# Substitutions in a helical minibinder against TatD

The target was TatD, a bacterial hydrolase. The binding site lay mostly on its surface loops, with a few residues from strands and a helix.

Target sequence: MLIDTHAHLNFPQFKDEHEQLVQNAALAGVGIIINVGTNLDLSRLVIDMAAGHEQVFATVGFHPHDVEKVDQPGLNDLEALVGSEKVVGIGETGLDFYRDYAPRDLQEEVFRWHIRLAKACSLPLVIHSRGAEDRVLEILGSEGANVVGGVLHCFGGNIEQASRGEELGFYIGMGGTVTFKNSNSLSVAAAVTKERLLLETDCPYLAPVPFRGKRNEPAYVLHVADAIAKKMGISDKELAEATTLNAVRLFNLPNVK

Starting binder, 63 residues in three helices: SERIEKIFRDFEDSIEDLIKNGGTEEEFLDAEYTFIEDFLFFVDFSGEPMTPAEQALYKRLSQ

Backbone model:
């Protein structure tokens, strides 16, 4: 059994397709999907979807691309959403210095706010990092984020940065990029401690080979698992069991068969 | 918007550089995938109104 630890099922690309996506995932052996909010409105939608589907869980947060829209009423409303049923993490939060859509100082301020919220609520963090891995790790350290831990989702850093994340109590999330030619993600995934590895799609984006260039979906996480298991020289079953246990521990998920 | 225009310009620049430097088929595909993902991601996150041409492109690329 597999878990997709990072999906955006409520993004516009998936309009009117949620039942089919959840059914496809189940048929592919993906028993749990963590559906990730990126702003206040999407955080409400992921909570609603989790309520309607036994296998779907939610995280709530403001993505670094959305931080310019954040105001105090919005922060208060997001904090209130944390108490909703099946909210298992705080995120998506973090830094994006690659696309750089929002001012960096504002990204860092809102990121620190999410860390403090996570600590106050005893929930793990779901961290976005692109072009900012060292700065993310520095902020996680300075804010004492190890108390709650989390996942460095769709990790794009090097092996040393992954090791620093592990030392701070974080899991390393790997998705479709592990199948991409000229990506270092596969070698990094194989170097991560197996007990710290998580699998994800980041759908609708970053579809793994053989679906590169197509819309991604949770069912395709099996291709991520296959690529990593092959590189590590272990069975698909062993990898699936390890990464599922890791996700259950991090997000305090119900037991899976 | 200025951000969506930048996405198109970055793609055009990448293609122009690959043509000038004799890029491989794989390099052209990677540039196309990057553009597709940047465009779809921006539209999904921004929620900004699109021109009819942009809407048609979004629908085609998001399937």
């Amino acid at each position: 059994m597999l878990i997709d630890t990072h999906a955006h099922l409520n993004f516009p690309q998936f309009k009117d397709e949620h039942e089919q996506l959840v059914q496809n995932a189940a048929l592919a052996g993906v028993g749990i999907i963590i559906n990730v909010g990126t702003n206040l409105d999407l955080s409400r939608l992921v909570i609603d979807m989790a309520a309607g589907h036994e296998q779907v869980f939610a995280t709530v947060g403001f993505h670094p691309h959305d931080v310019e829209k954040v105001d105090q009423p919005g922060l208060n409303d997001l904090e209130a959403l944390v108490g909703s049923e099946k909210v298992v993490g705080i995120g998506e939060t973090g830094l994006d210095f690659y696309r750089d859509y929002a001012p960096r100082d504002l990204q860092e301020e809102v990121f620190r706010w999410h860390i403090r919220l996570a600590k106050a609520c005893s929930l793990p963090l779901v961290i976005h990092s692109r072009g900012a891995e060292d700065r993310v790790l520095e902020i996680l350290g300075s804010e004492g984020a190890n108390v709650v831990g989390g996942v460095l989702h769709c990790f794009g850093g090097n092996i040393e940065q992954a090791s620093r994340g592990e030392e701070l109590g974080f899991y390393i999330g790997m998705g479709g990029t592990v199948t991409f030619k000229n990506s270092n993600s596969l070698s990094v995934a194989a170097a991560v401690t197996k007990e710290r590895l998580l699998l994800e799609t980041d759908c609708p984006y970053l579809a793994p080979v053989p679906f590169r260039g197509k819309r991604n979906e949770p069912a395709y996480v099996l291709h991520v698992a296959d690529a990593i298991a092959k590189k590590m020289g272990i069975s698909d079953k062993e990898l699936a069991e390890a990464t599922t246990l890791n996700a259950v521990r991090l997000f305090n998920l119900p037991n899976v068969k | 918007s200025e951000r969506i225009e930048k996405i198109f310009r970055d793609f055009e620049d990448s293609i122009e550089d690959l043509i000038k430097n004799g890029g491989t088929e794989e390099e052209f595909l990677d540039a196309e995938y990057t553009f597709i993902e940047d465009f779809l991601f921006f539209v999904d996150f921004s929620g900004e109104p699109m021109t009819p041409a942009e809407q048609a492109l979004y629908k085609r690329l998001s399937q």

All structures and binding outcomes described here came from computation, and none was measured.

The binder's second helix supplied most of the starting interface, reaching from target K181 at one end to target F11, H63 and H65 at the other. Each mutant was built on the current lead, initially the starting design, and compared with it.

## F45Q and Y58F

F45Q with Y58F was predicted to weaken binding greatly. Binder F45, on helix 2, had packed against target F11, T38, H63 and H65, while Y58, on helix 3, had hydrogen-bonded to the backbone of target Q13. The mutant had no reliable pose. Glutamine may have replaced the ring poorly, but the two effects could not be separated.

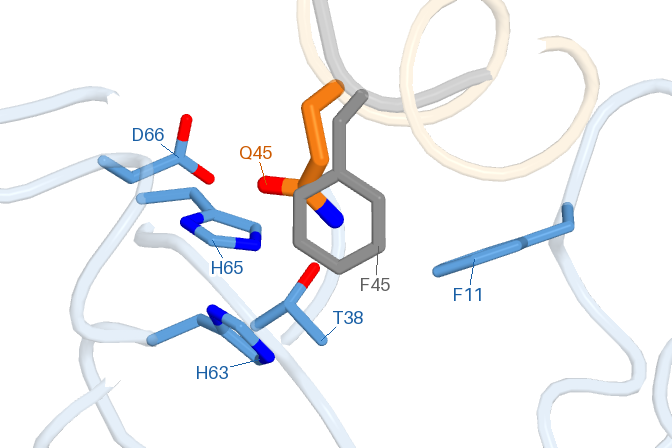
F45Q overlaid on the earlier pose, with the old side chain gray, the new one orange, and target F11, T38, H63 and H65 blue. Here and below, any dashes link polar atoms that lie close in one sampled model; the discussion ignores those that don't recur across predictions.

## D44N, F45N and Y58G

Together, D44N, F45N and Y58G scored far below the starting design. Binder D44 had rested against target F11 and P12 and hydrogen-bonded to Q13 and Y205. With a charge and two rings removed at once, and no dependable pose, the cause remained open.

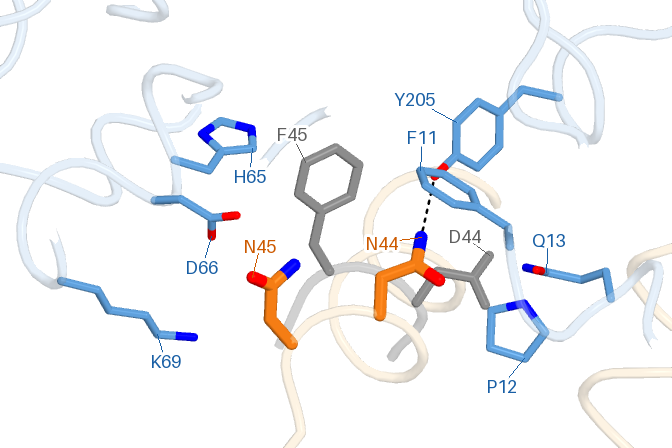
D44N and F45N near target F11, Q13, H65 and Y205.

## E26Q

E26Q alone sharply weakened predicted binding. Binder E26, early in helix 2, had formed a salt bridge with target K181, and the mutant could not be placed confidently. Glutamine is nearly the same size, so the charge was probably what mattered.

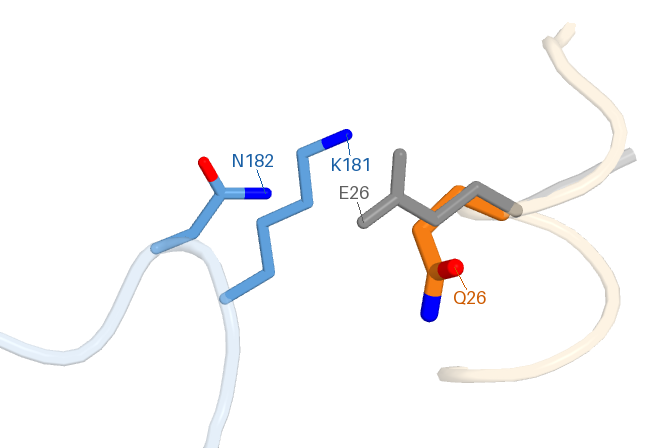
E26Q overlaid on the earlier pose beside target K181 and N182.

## S46H

S46H scored about level with the starting design and was not kept. The serine on helix 2 had only grazed target K69. Histidine lay against target Y101 instead, with no evident benefit.

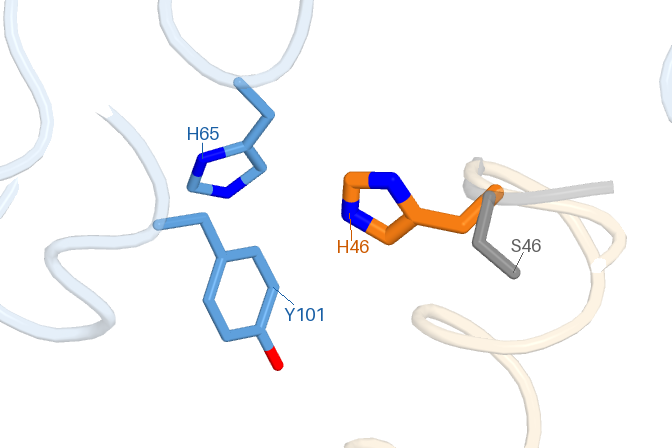
S46H with target H65 and Y101.

## F42L

F42L was predicted to strengthen binding and became the current lead. Both side chains packed from helix 2 against target Y101, but other contacts shifted. Binder D10 gained a salt bridge to target R99, binder R3 a hydrogen bond to the target's H65 backbone, and binder E37 contact with target Y205, while binder F41 left R99. The smaller leucine perhaps let the helices settle differently.

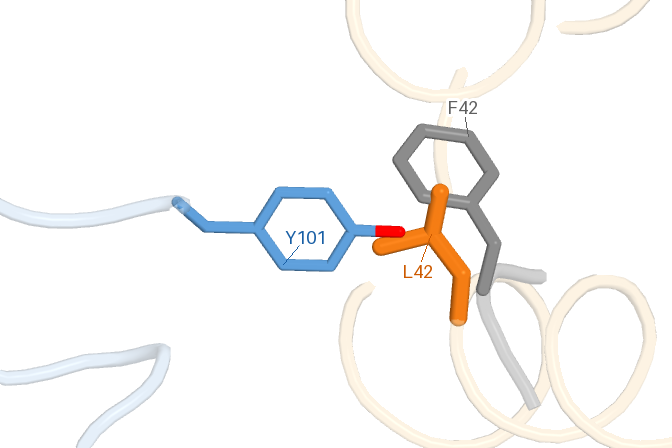
F42L beside target Y101.

## F8Y, E37D and F45M

The mutant carrying F8Y, E37D and F45M fell far below the current lead and gave no trustworthy pose. Binder F8 had made no consistent target contact. Binder E37 had reached target R212 and the L206 backbone, which a shorter aspartate might miss, though losing the F45 ring could also have been responsible.

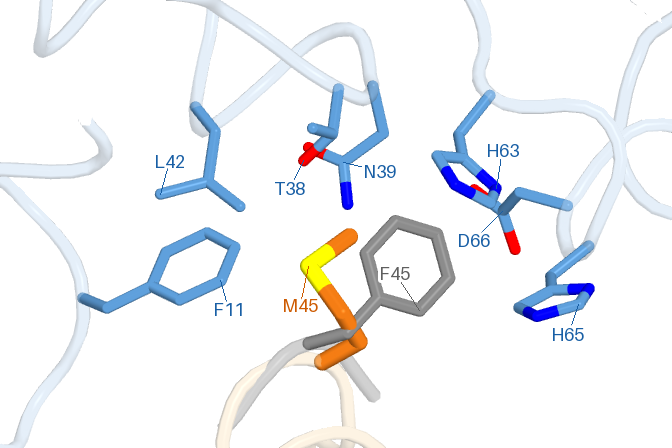
F45M overlaid on the earlier pose among target T38, H63, H65 and D66.

## E27L, D30H and F41Q

Predicted binding dropped steeply with E27L, D30H and F41Q. On helix 2, E27 had brushed target N182, D30 had hydrogen-bonded to it, and F41 had sat among target F11, H63, H65 and Y205. Two separate patches were altered, and no reliable pose showed which mattered.

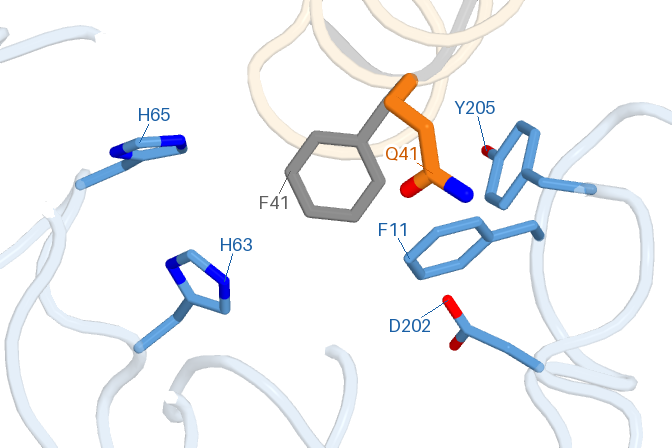
F41Q overlaid on the earlier pose with target F11, H63, H65 and Y205.

## R3K, L40I and F41L

R3K, L40I and F41L scored far below the current lead, leaving the binder's placement uncertain. On helix 1, R3 had paired with target E68 and hydrogen-bonded to the H65 and Y101 backbones, whereas binder L40 had scarcely met the target. Lysine's more limited hydrogen bonding or the smaller side chain at binder position 41 may have contributed.

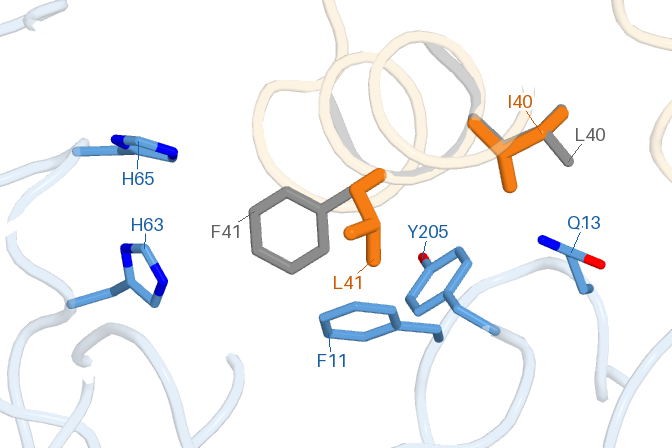
F41L and L40I overlaid on the earlier pose near target Q13, H63, H65 and Y205.

## T34R and E37I

Pairing T34R with E37I was predicted to weaken binding severely. Binder T34 had lightly touched target Y98, R99 and R130, so arginine there risked charge repulsion. Isoleucine also could not keep binder E37's salt bridge to target R212. Without a credible pose, both explanations stayed tentative.

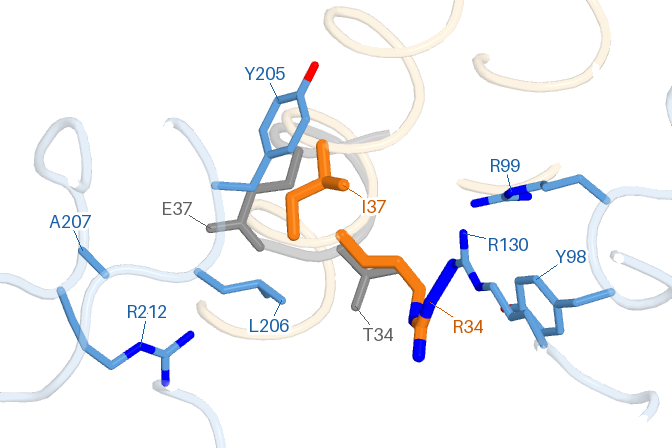
E37I and T34R with target R99, R130, Y205 and R212.

## S1R, R3K and F45M

The combination of S1R, R3K and F45M scored far lower than the current lead. Binder position 1 made no lasting contact in either form. Binder K3 lacked arginine's salt bridge to target E68 and its hydrogen bond to the Y101 backbone, while M45 kept the ring's neighbours and added a backbone hydrogen bond with target N39. That cast suspicion on R3K without isolating it.

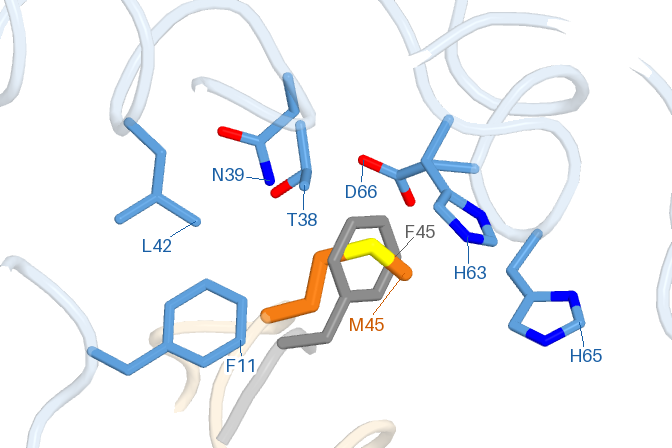
F45M among target T38, N39, H63, H65 and D66.

## E27D, Y33D and I36R

E27D, Y33D and I36R strengthened predicted binding, and all three helix 2 substitutions were carried forward. D27 hydrogen-bonded to target N182, which glutamate had only skimmed. Where Y33 had lain against target R212 and G213, D33 touched F180 and formed a salt bridge with R212. R36 reached target G213, whereas isoleucine had lacked a steady partner.

Target R212 also exchanged its salt bridge with binder E37 for one with binder E26. Acidic groups seemed to suit these basic loops, although no single substitution could take the credit.

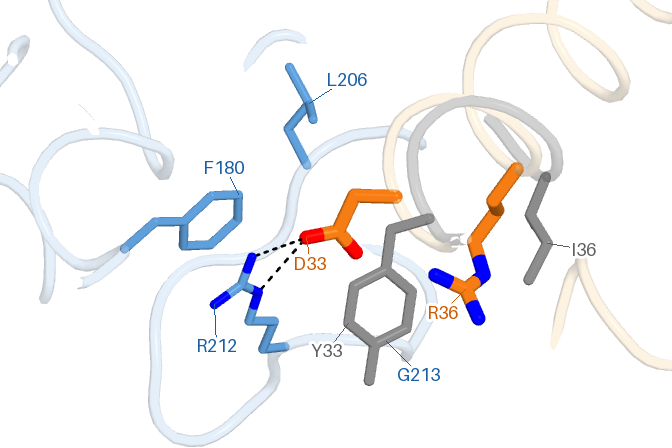
Y33D and I36R with target F180, R212 and G213.

## D44N and S62A

D44N with S62A scored far below the new lead. On helix 3, alanine preserved serine's contact with target Q13. Binder N44, however, retained only target P12, losing the hydrogen bonds to Q13 and Y205. The missing carboxylate, a good hydrogen-bond acceptor, was the likelier cause.

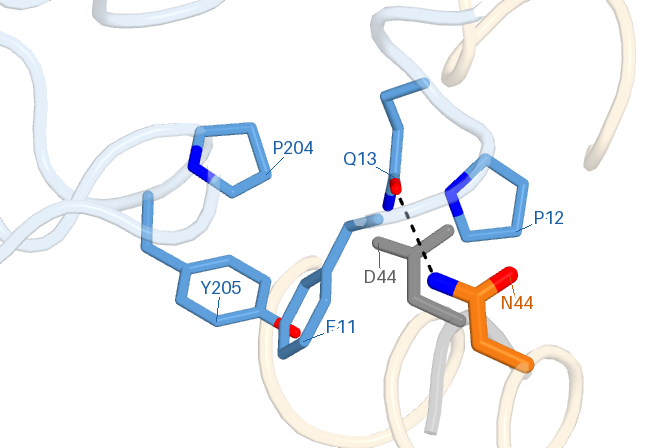
D44N beside target F11, P12, Q13 and Y205.

## D10P

D10P caused a large loss in predicted binding. The salt bridge to target R99 disappeared, and binder R3 and D33 lost packing against target Y101 and R212, respectively. Proline may have distorted helix 1 as well as removing the charge.

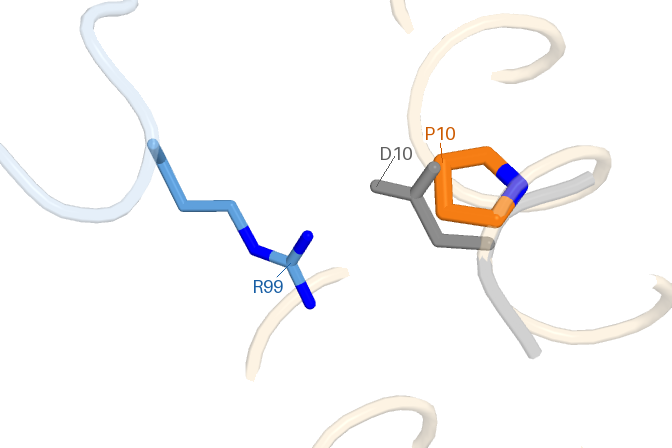
D10P beside target R99.

## E37F and F41R

E37F with F41R scored above the current lead and replaced it. Binder E37, by now without its salt bridge, had sat near the like charge of target D202. Phenylalanine removed that pairing and packed against target R130, Y205 and L206. Binder R41 traded the old ring's packing against target F11, H63 and H65 for hydrogen bonds to both histidines, keeping contact with Y205. Together these changes apparently outweighed its closeness to the positive target R130.

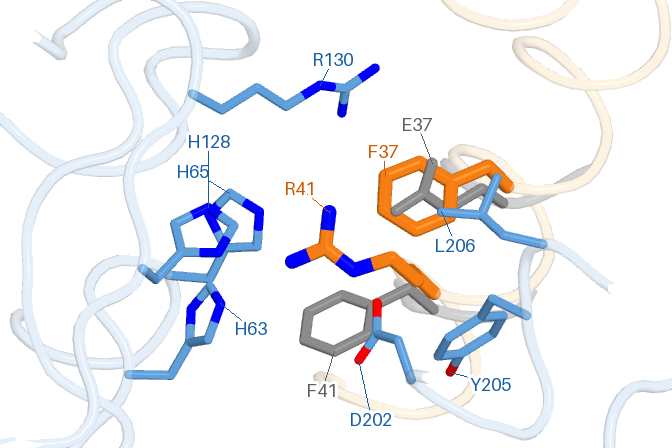
F41R and E37F with target H63, H65, R130, D202, Y205 and L206.

## D27G

D27G was predicted to weaken binding. The hydrogen bond to target N182 vanished, as did binder D30's packing against that residue. Glycine's flexibility may also have loosened the helix.

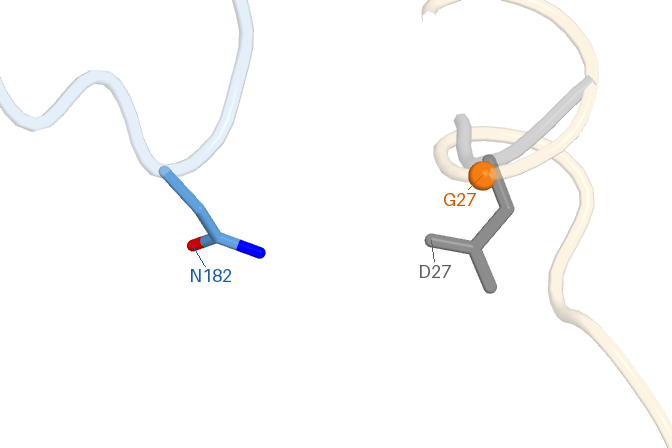
D27G beside target N182.

## L42V

L42V left predicted binding essentially unchanged, so leucine stayed. Valine still met target Y101, suggesting that either aliphatic side chain was sufficient.

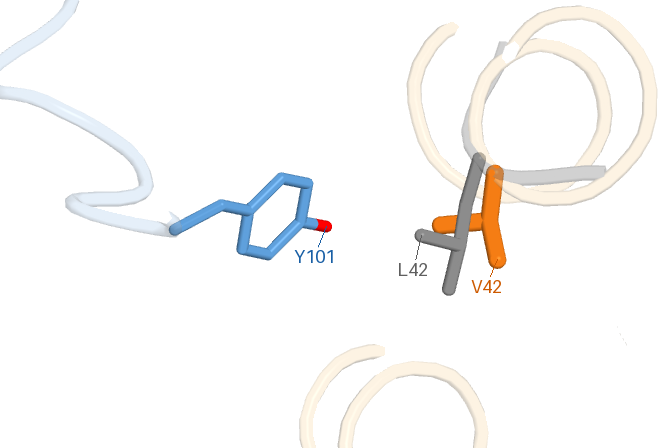
L42V beside target Y101.

## E26D, D33Y and R41F

E26D, D33Y and R41F together scored below the current lead. Binder positions 26 and 33 both lost salt bridges to target R212, with the shorter D26 pairing with target K181 instead. Binder F41 recovered its packing but could not keep arginine's hydrogen bonds to the target histidines. Any of these polar losses could have contributed.

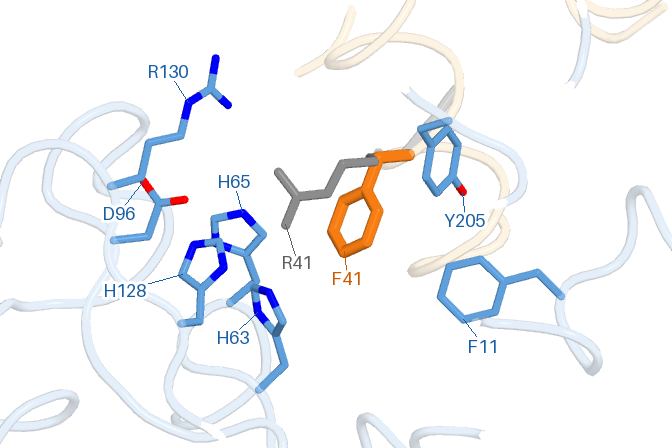
R41F among target F11, H63, H65 and Y205.

## D33R

D33R was predicted to weaken binding greatly. A salt bridge with target R212 became a close approach of two positive charges. Binder E26 also lost its bonds to target R212 and the K181 backbone, and binder D27 its bond to target N182, suggesting that repulsion unsettled the whole patch.

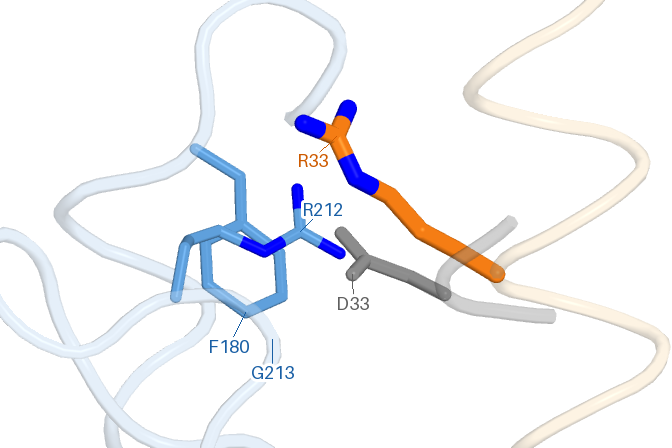
D33R with target F180, R212 and G213.

## The best design and what the predictions favored

The best design carried E27D, Y33D, I36R, E37F, F41R and F42L. It scored far above the start, with a confidently modelled interface.

Final sequence: SERIEKIFRDFEDSIEDLIKNGGTEEDFLDAEDTFRFDFLRLVDFSGEPMTPAEQALYKRLSQ

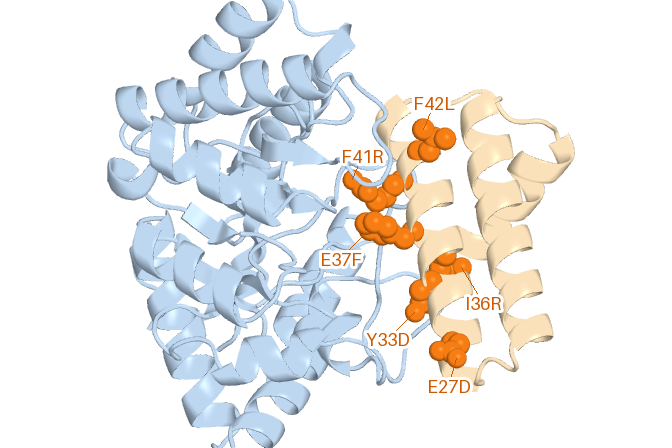
The final complex, with the target pale blue, the binder pale orange and the substituted side chains as orange spheres.

The predictions favored an acidic stretch of helix 2 facing target K181, N182 and R212. Single substitutions supported binder E26, D27 and D33, and D30 joined the same patch. On helix 1 they favored D10 opposite target R99 and, less certainly, R3 beside target Y101.

Farther along helix 2, the preferred arrangement placed aromatic F37 against target Y205 and L206, hydrogen-bonding R41 at target H63 and H65, acidic D44 at target Q13 and Y205, and aromatic F45 against target F11, T38 and the histidines. Those preferences rested on combined substitutions. Binder position 42 was tested alone and favored leucine or valine against target Y101.

The clearest changes to avoid in the binder were neutralizing E26, reversing the charge at D33, and replacing D10 with proline or D27 with glycine. Every mutant that replaced D44 or F45 also scored far lower, though always alongside other substitutions.